# A nanobody against a Magnetococcus Ig-like domain

A tyrosine on one strand of the target, hydrogen-bonded to the backbone of the nanobody's CDR3 loop, stood out in a site rich in threonine and alanine. The target was a bacterial Ig-like domain-containing protein from Magnetococcus, possibly just one domain of it.

Target sequence: MSNCIDGTLGVNFTKRASRPDFQLGHTVRGNENTLWIYVLAAEAVATGSCTVNTTTYALTDAAGNHTAEAAFAAGEYGWVKQSAGLTV

Starting nanobody: QVQLQESGGGLVQAGGSLKLSCTASGLTDYTVAMGWFRQIARKKREFVASIDLRDGTTNYLDSVKGRFIISRDDAKNTLYLQMNSLKPEDTAVYYCAALDRYYEGYYPRVELYWGQGTQVTVSS

Structure prediction before any mutation:
């Protein structure tokens, strides 16, 4: 099944795109009260801890308050998860 | 081109203070944020602090909140990081970064610029 997040019909949080599918900063809730935000990679970003600039929604490959669950190439759009214990 | 040069690094005892500077040239109307990142050898770079250049909003890594203060002198195009109560765990190369945001047609784009880094070493 392609529905990987309960409560957000049709959103694939691991999809990466060269053109935005959503507005930057768009936020959705996933399973288990996770929070996801749509971002634009300013550089290649590996899976794991990453940093989102909260006014531009640029993503950097630096340990921070978000998690990339799939890699980004520079200039790709996609979703990152907010780390546990933080609120928007 | 955006060019960033850090200074102010050095050796300091635990509990001490340092103030890092980052002199910027070539900033554009598209430059919307600046910040500090740090890297311990053979580890992923980590976010330390950022400042929004339009409204002054700051953000900090949780482990440095209350100890580090990011600030900017607009007239000198200089970003600062005041580092207080330094711990050995703060030992790293500190990088200044600048972020441009602009549109290519209807699509938002970003570009990230890095300085060369300045070493901070905190002895126990």
């Amino acid at each position: 099944m392609s529905n990987c997040i309960d409560g957000t019909l049709g959103v694939n949080f691991t999809k990466r795109a060269s053109r935005p599918d959503f507005q930057l900063g768009h936020t959705v809730r996933g399973n288990e009260n996770t929070l996801w935000i749509y971002v634009l990679a300013a550089e290649a970003v590996a899976t794991g801890s990453c940093t989102v600039n909260t006014t531009t929604y640029a993503l950097t490959d630096a340990a921070g308050n978000h998690t990339a669950e799939a890699a980004f190439a520079a200039g790709e759009y996609g979703w990152v998860k907010q780390s546990a214990g933080l609120t928007v | 081109q955006v060019q960033l040069q850090e200074s102010g690094g050095g050796l300091v005892q635990a509990g001490g203070s340092l103030k890092l500077s980052c002199t910027a040239s070539g900033l554009t109307d598209y430059t919307v944020a600046m910040g500090w990142f740090r890297q311990i050898a053979r580890k992923k770079r980590e976010f330390v602090a950022s400042i929004d250049l339009r409204d002054g909003t700051t953000n900090y890594l949780d482990s440095v909140k209350g100890r580090f203060i990011i600030s900017r002198d607009d007239a000198k195009n200089t970003l600062y990081l005041q580092m207080n109560s330094l711990k050995p765990e703060d030992t790293a190369v500190y990088y200044c970064a600048a972020l441009d945001r602009y549109y290519e047609g209807y699509y938002p784009r970003v570009e990230l610029y890095w300085g060369q880094g300045t070493q901070v070493t905190v002895s126990s």

Every judgement of binding here was computed from a predicted structure, so neither structures nor outcomes were measured. Numbering is sequential along each chain and follows no antibody scheme.

At the start, the binder's CDR3 spanned target Arg19, Pro20, Leu24, Leu40, Ala42 and Tyr77, while its framework lay against target Asp61 to Ala63. Each trial made one binder mutation in the reference, meaning the best design so far.

## Leucine 112 to lysine

Mutating leucine 112 to lysine sent computed binding sharply down. This CDR3 leucine had rested against target Ala42, Glu43 and Thr60. Lysine added a hydrogen bond to Thr60 but lost Glu43, despite their opposite charges, suggesting that nonpolar packing mattered more here.

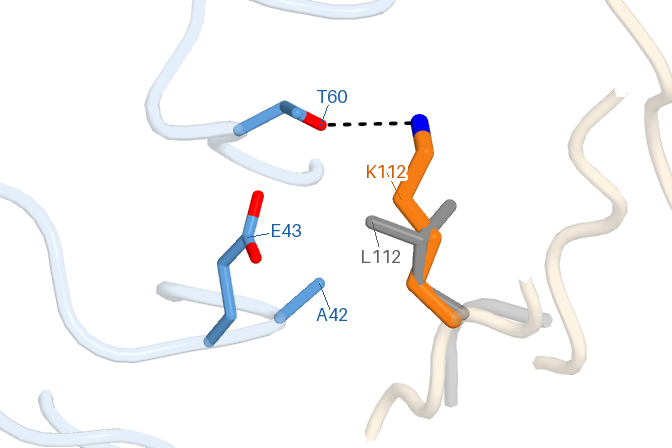
Leucine 112 (gray) to lysine (orange), with target Ala42, Glu43 and Thr60 in blue. These views use one predicted model apiece and draw its polar contacts as dashes; the description keeps to bonds found in a majority of the models.

## Arginine 109 to serine

Changing arginine 109 to serine in CDR3 gave a poorer predicted binder. Arginine had only grazed target Ser18, Leu40, Gly75 and Tyr77, and serine retained just the faint Leu40 contact. Those light contacts may have counted collectively.

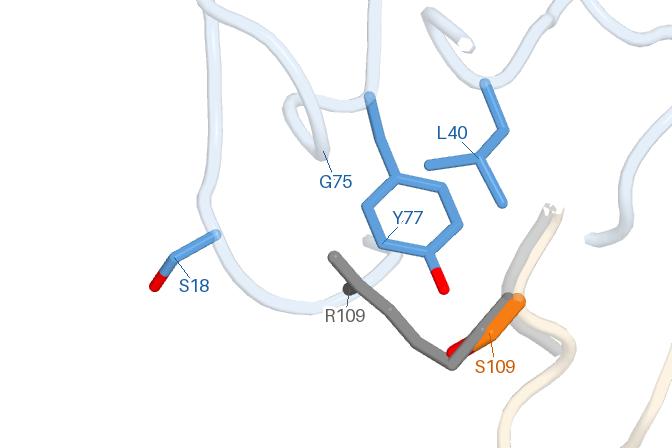
Arginine 109 to serine, with target Ser18, Leu40, Gly75 and Tyr77.

## Arginine 101 to asparagine

The CDR3 mutation of arginine 101 to asparagine was predicted to be tolerated, though it was not adopted. Packing against target Thr56 survived, while the hydrogen bond to that residue's backbone disappeared at no apparent cost.

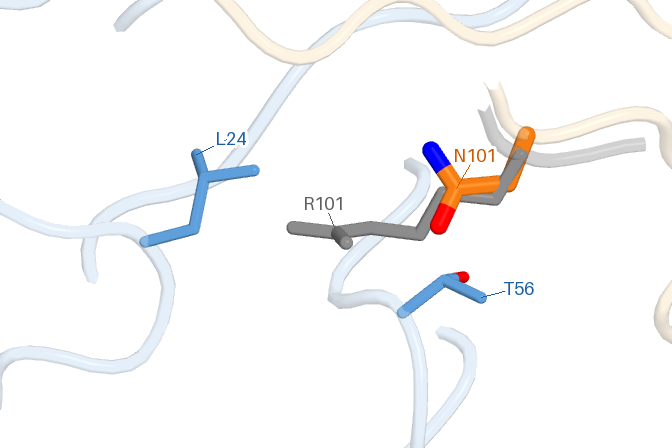
Arginine 101 to asparagine, with target Leu24 and Thr56.

## Tyrosine 107 to proline

Turning tyrosine 107 to proline was predicted to be severely damaging. The CDR3 tyrosine had lain against target Arg19 and Pro20, whereas proline met Pro20 and Tyr77. Binder Pro108 also lost target Leu24, and a new salt bridge from binder Arg45 to target Glu43 did not compensate. Both the missing aromatic surface and a more constrained backbone may have contributed.

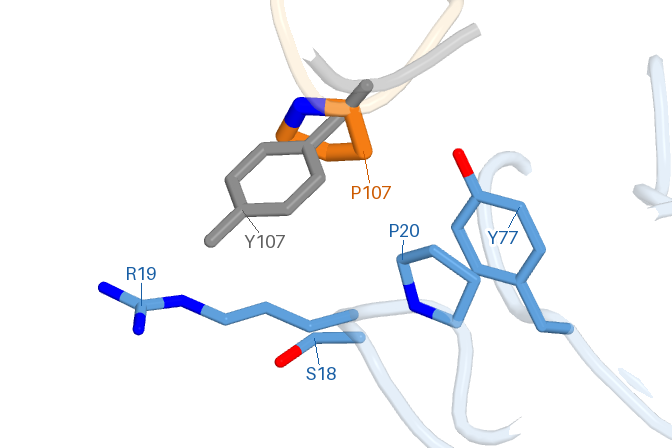
Tyrosine 107 to proline, with target Arg19, Pro20 and Tyr77.

## Proline 108 to isoleucine

With proline 108 changed to isoleucine, computed binding went down. This CDR3 position kept its contact with target Leu24 and its backbone hydrogen bond to Tyr77, and it added Leu40. Binder Leu112, however, lost target Glu43, so the local gain may have disturbed the loop elsewhere.

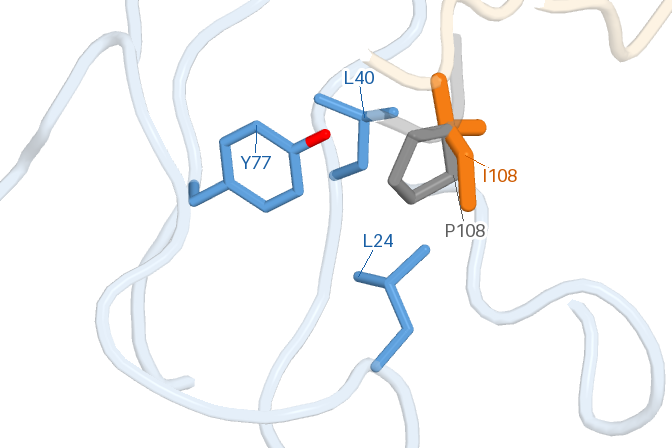
Proline 108 to isoleucine, with target Leu24, Leu40 and Tyr77.

## Arginine 109 to phenylalanine

Mutating arginine 109 to phenylalanine was predicted to be damaging. Like serine, the ring merely brushed target Leu40, giving up arginine's light contacts with Ser18, Gly75 and Tyr77.

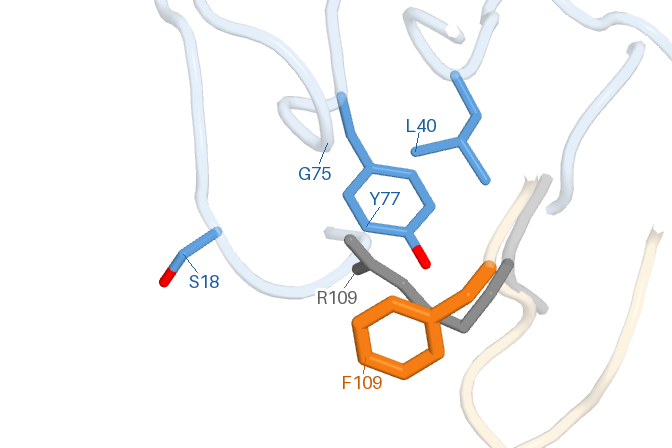
Arginine 109 to phenylalanine, with target Ser18, Leu40, Gly75 and Tyr77.

## Arginine 109 to tryptophan

The change of arginine 109 to tryptophan lowered computed binding. The indole settled against target Gly75, but this firmer contact apparently could not replace the reach of a flexible, charged side chain.

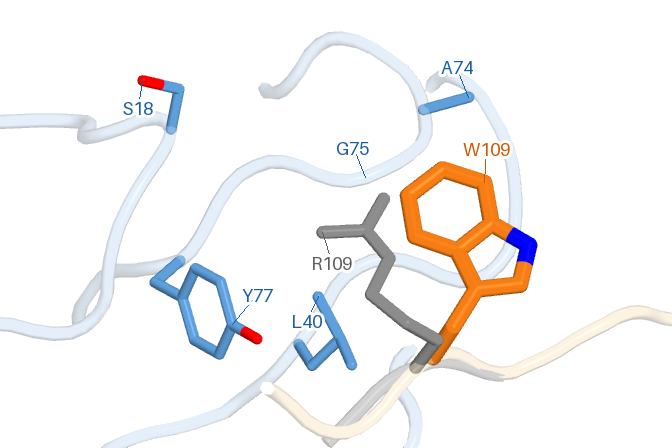
Arginine 109 to tryptophan, with target Ser18, Leu40, Ala74, Gly75 and Tyr77.

## Proline 108 to leucine

Converting proline 108 to leucine produced a poorer predicted binder. Leucine exchanged target Leu24 for Leu40 and lost the backbone hydrogen bond to Tyr77. Neighbouring binder Tyr107 also parted from target Pro20, hinting again at a shifted loop.

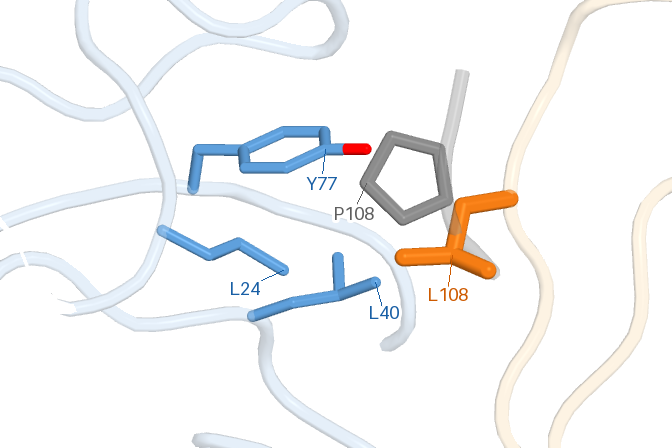
Proline 108 to leucine, with target Leu24, Leu40 and Tyr77.

## Arginine 109 to glycine

When arginine 109 was changed to glycine, computed binding fell. Only a glancing contact with target Leu40 remained. Small and aromatic replacements had now both fared badly, which pointed to arginine's polar end more than to bulk alone.

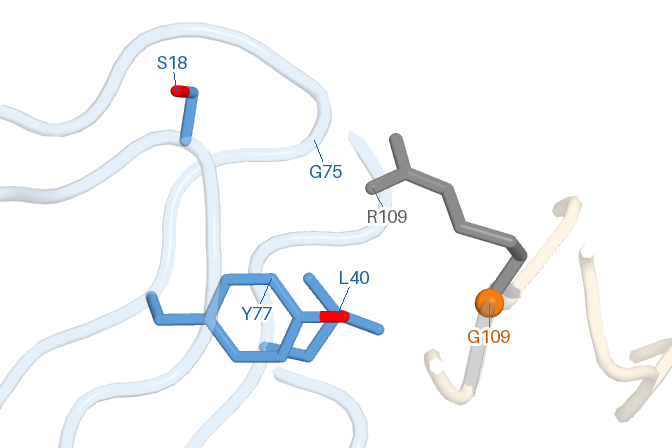
Arginine 109 to glycine, with target Ser18, Leu40, Gly75 and Tyr77.

## Proline 108 to asparagine

Mutating proline 108 to asparagine made a much poorer predicted binder. The contact with target Leu24 and the bond to Tyr77 persisted, and binder Arg45 gained a salt bridge to target Glu43, so the contacts did not explain the loss. A polar amide may have been ill suited beside the target's leucines.

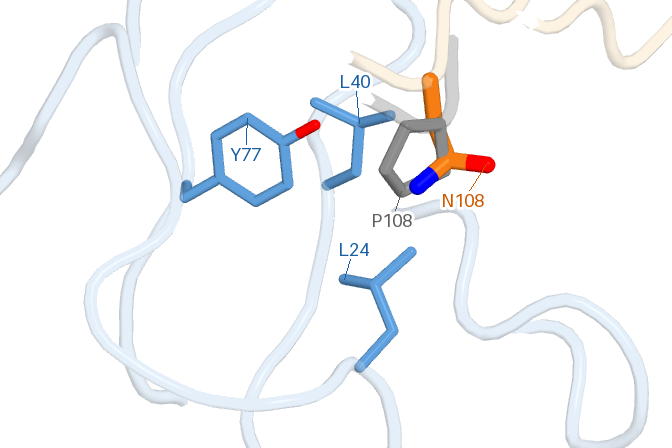
Proline 108 to asparagine, with target Leu24, Leu40 and Tyr77.

## Valine 110 to phenylalanine

Changing valine 110 to phenylalanine was predicted to be advantageous, and this design replaced the starting nanobody as the reference. The CDR3 valine had touched target Leu40, Ala42 and Ala58. Phenylalanine kept these and extended to Thr56 and Tyr57, probably covering this largely nonpolar patch more fully. Binder Thr57 also met target Thr55, and binder Pro108 moved from target Leu24 to Leu40.

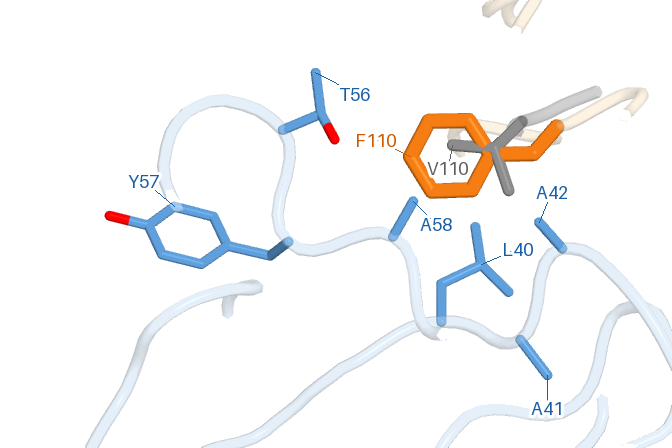
Valine 110 to phenylalanine, with target Leu40, Ala42, Thr56, Tyr57 and Ala58.

## Arginine 101 to methionine

On mutation of arginine 101 to methionine, computed binding went up, and the mutation joined Phe110 in the reference. Arginine had no stable target contact in the Phe110 design, and neither did methionine, so the benefit was presumably indirect. Binder Arg54 gained a hydrogen bond to the backbone of target Thr55, while binder Val32 lost target Thr56.

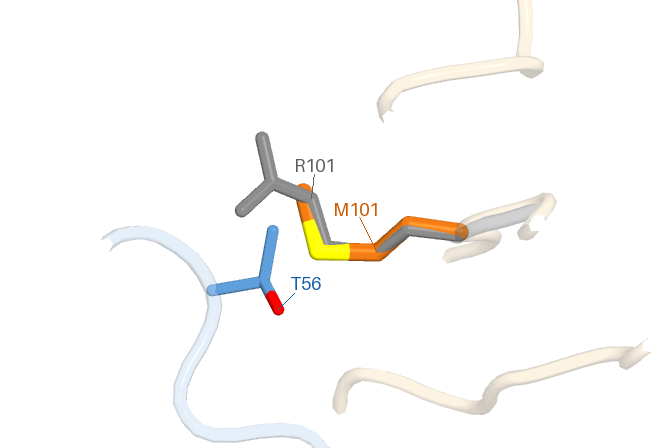
Arginine 101 to methionine, with target Thr56.

## Aspartate 29 to serine

Changing aspartate 29 to serine left computed binding essentially level, and the reference stood. Neither side chain at this CDR1 position engaged the target consistently.

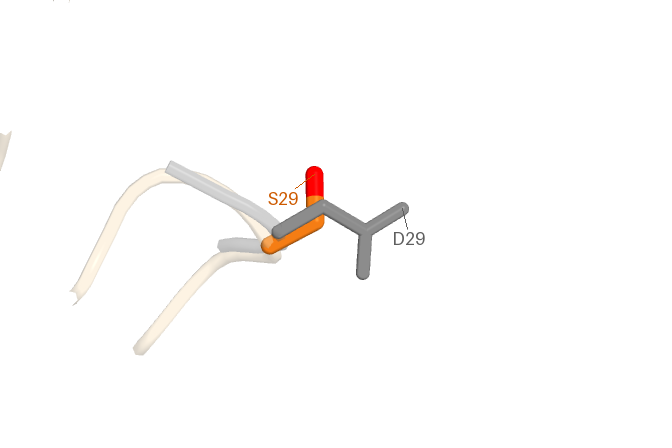
Aspartate 29 to serine, with no target residue close enough to draw.

## Threonine 57 to isoleucine

The mutation of threonine 57 to isoleucine was predicted to be tolerated but was not kept. Both residues at this CDR2 position leaned on target Thr55, suggesting that the binder's hydroxyl was dispensable.

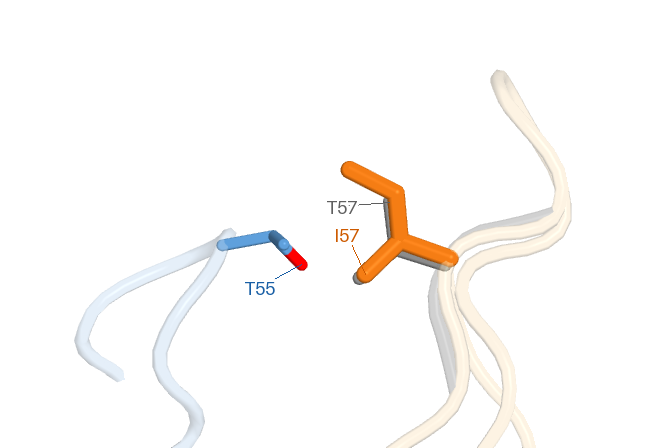
Threonine 57 to isoleucine, with target Thr55.

## Glutamate 111 to lysine

Switching glutamate 111 to lysine gave a comparable predicted binder, and the reference was retained. Although within CDR3, neither residue held a lasting target contact, which probably explained the indifference to charge reversal. Binder Val32 regained target Thr56 without evident benefit.

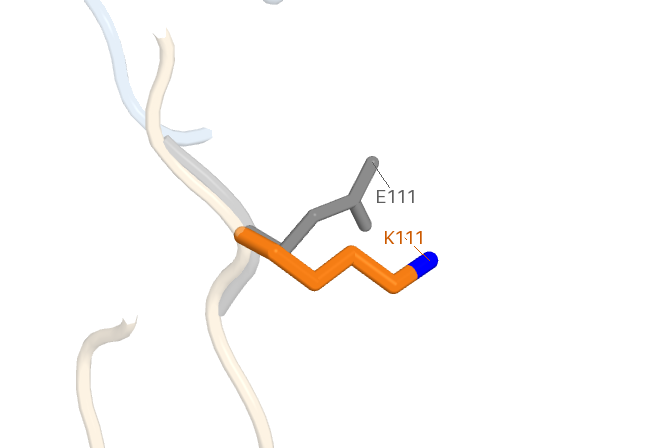
Glutamate 111 to lysine, with no target residue close enough to draw.

## Tyrosine 30 to serine

With tyrosine 30 mutated to serine, computed binding hardly moved, and the tyrosine stayed. This CDR1 position lacked a persistent target contact with or without its ring.

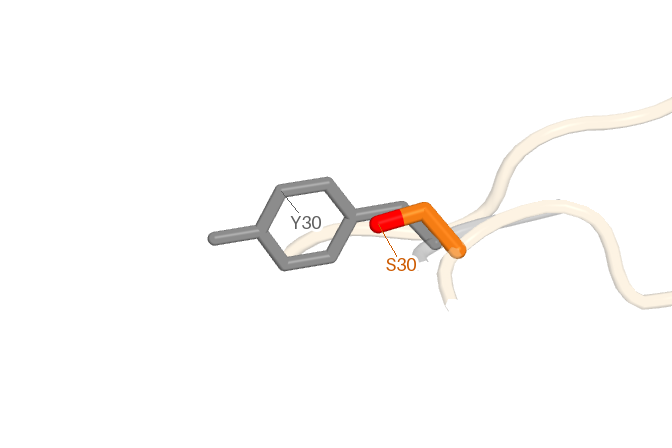
Tyrosine 30 to serine, with no target residue close enough to draw.

## Proline 108 to tyrosine

Mutating proline 108 to tyrosine was predicted to be tolerated and did not displace the reference. Tyrosine preserved the backbone bond to target Tyr77 and contacted Leu24 in place of Leu40, while binder Val32 regained target Thr56. Proline was therefore not indispensable. Because the earlier replacements lacked Phe110 and Met101, the tolerance could have reflected either the ring or the changed surroundings.

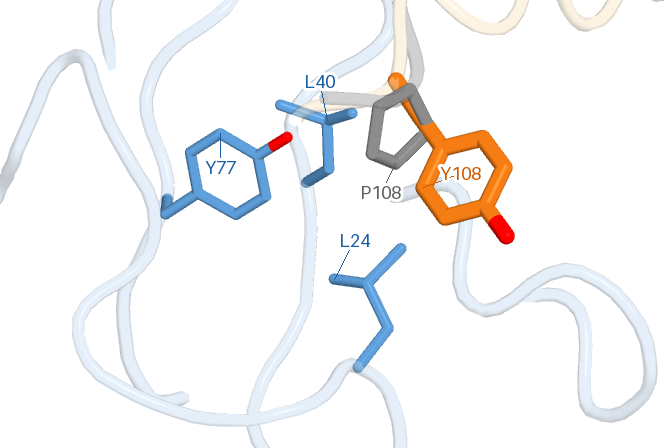
Proline 108 to tyrosine, with target Leu24, Leu40 and Tyr77.

## The resulting design

The best design combined valine 110 to phenylalanine with arginine 101 to methionine and was a far better predicted binder than the start. Its interface was modelled with confidence.

Final sequence: QVQLQESGGGLVQAGGSLKLSCTASGLTDYTVAMGWFRQIARKKREFVASIDLRDGTTNYLDSVKGRFIISRDDAKNTLYLQMNSLKPEDTAVYYCAALDMYYEGYYPRFELYWGQGTQVTVSS

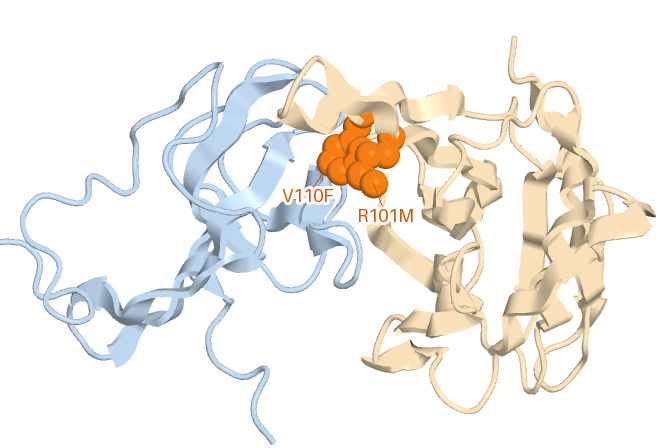
The final complex, with the target pale blue, the binder pale orange and the mutated side chains as orange spheres.

## What the target wants from a binder

The predictions favored nonpolar coverage by CDR3: phenylalanine at 110 over target Leu40, Ala42 and Thr56 to Ala58, leucine at 112 beside Ala42, and tyrosine at 107 against Arg19 and Pro20. They preferred arginine at 109, which in the final model hydrogen-bonded to target Tyr77 and the Ser18 backbone. Alongside Phe110, methionine was preferred to arginine at 101, and either proline or tyrosine served at 108.

Outside CDR3, binder Lys44 formed a salt bridge with target Asp61, binder Arg45 and Phe47 made backbone hydrogen bonds to target Ala63, and CDR2 hydrogen-bonded to target Thr54 and Thr55. These bonds went untested, while the mutations tried at binder positions 29, 30, 57 and 111 made little difference.

The predictions most strongly disfavored lysine at 112, proline at 107 and asparagine at 108. They also weighed against leucine or isoleucine at 108, and against small or aromatic residues at 109.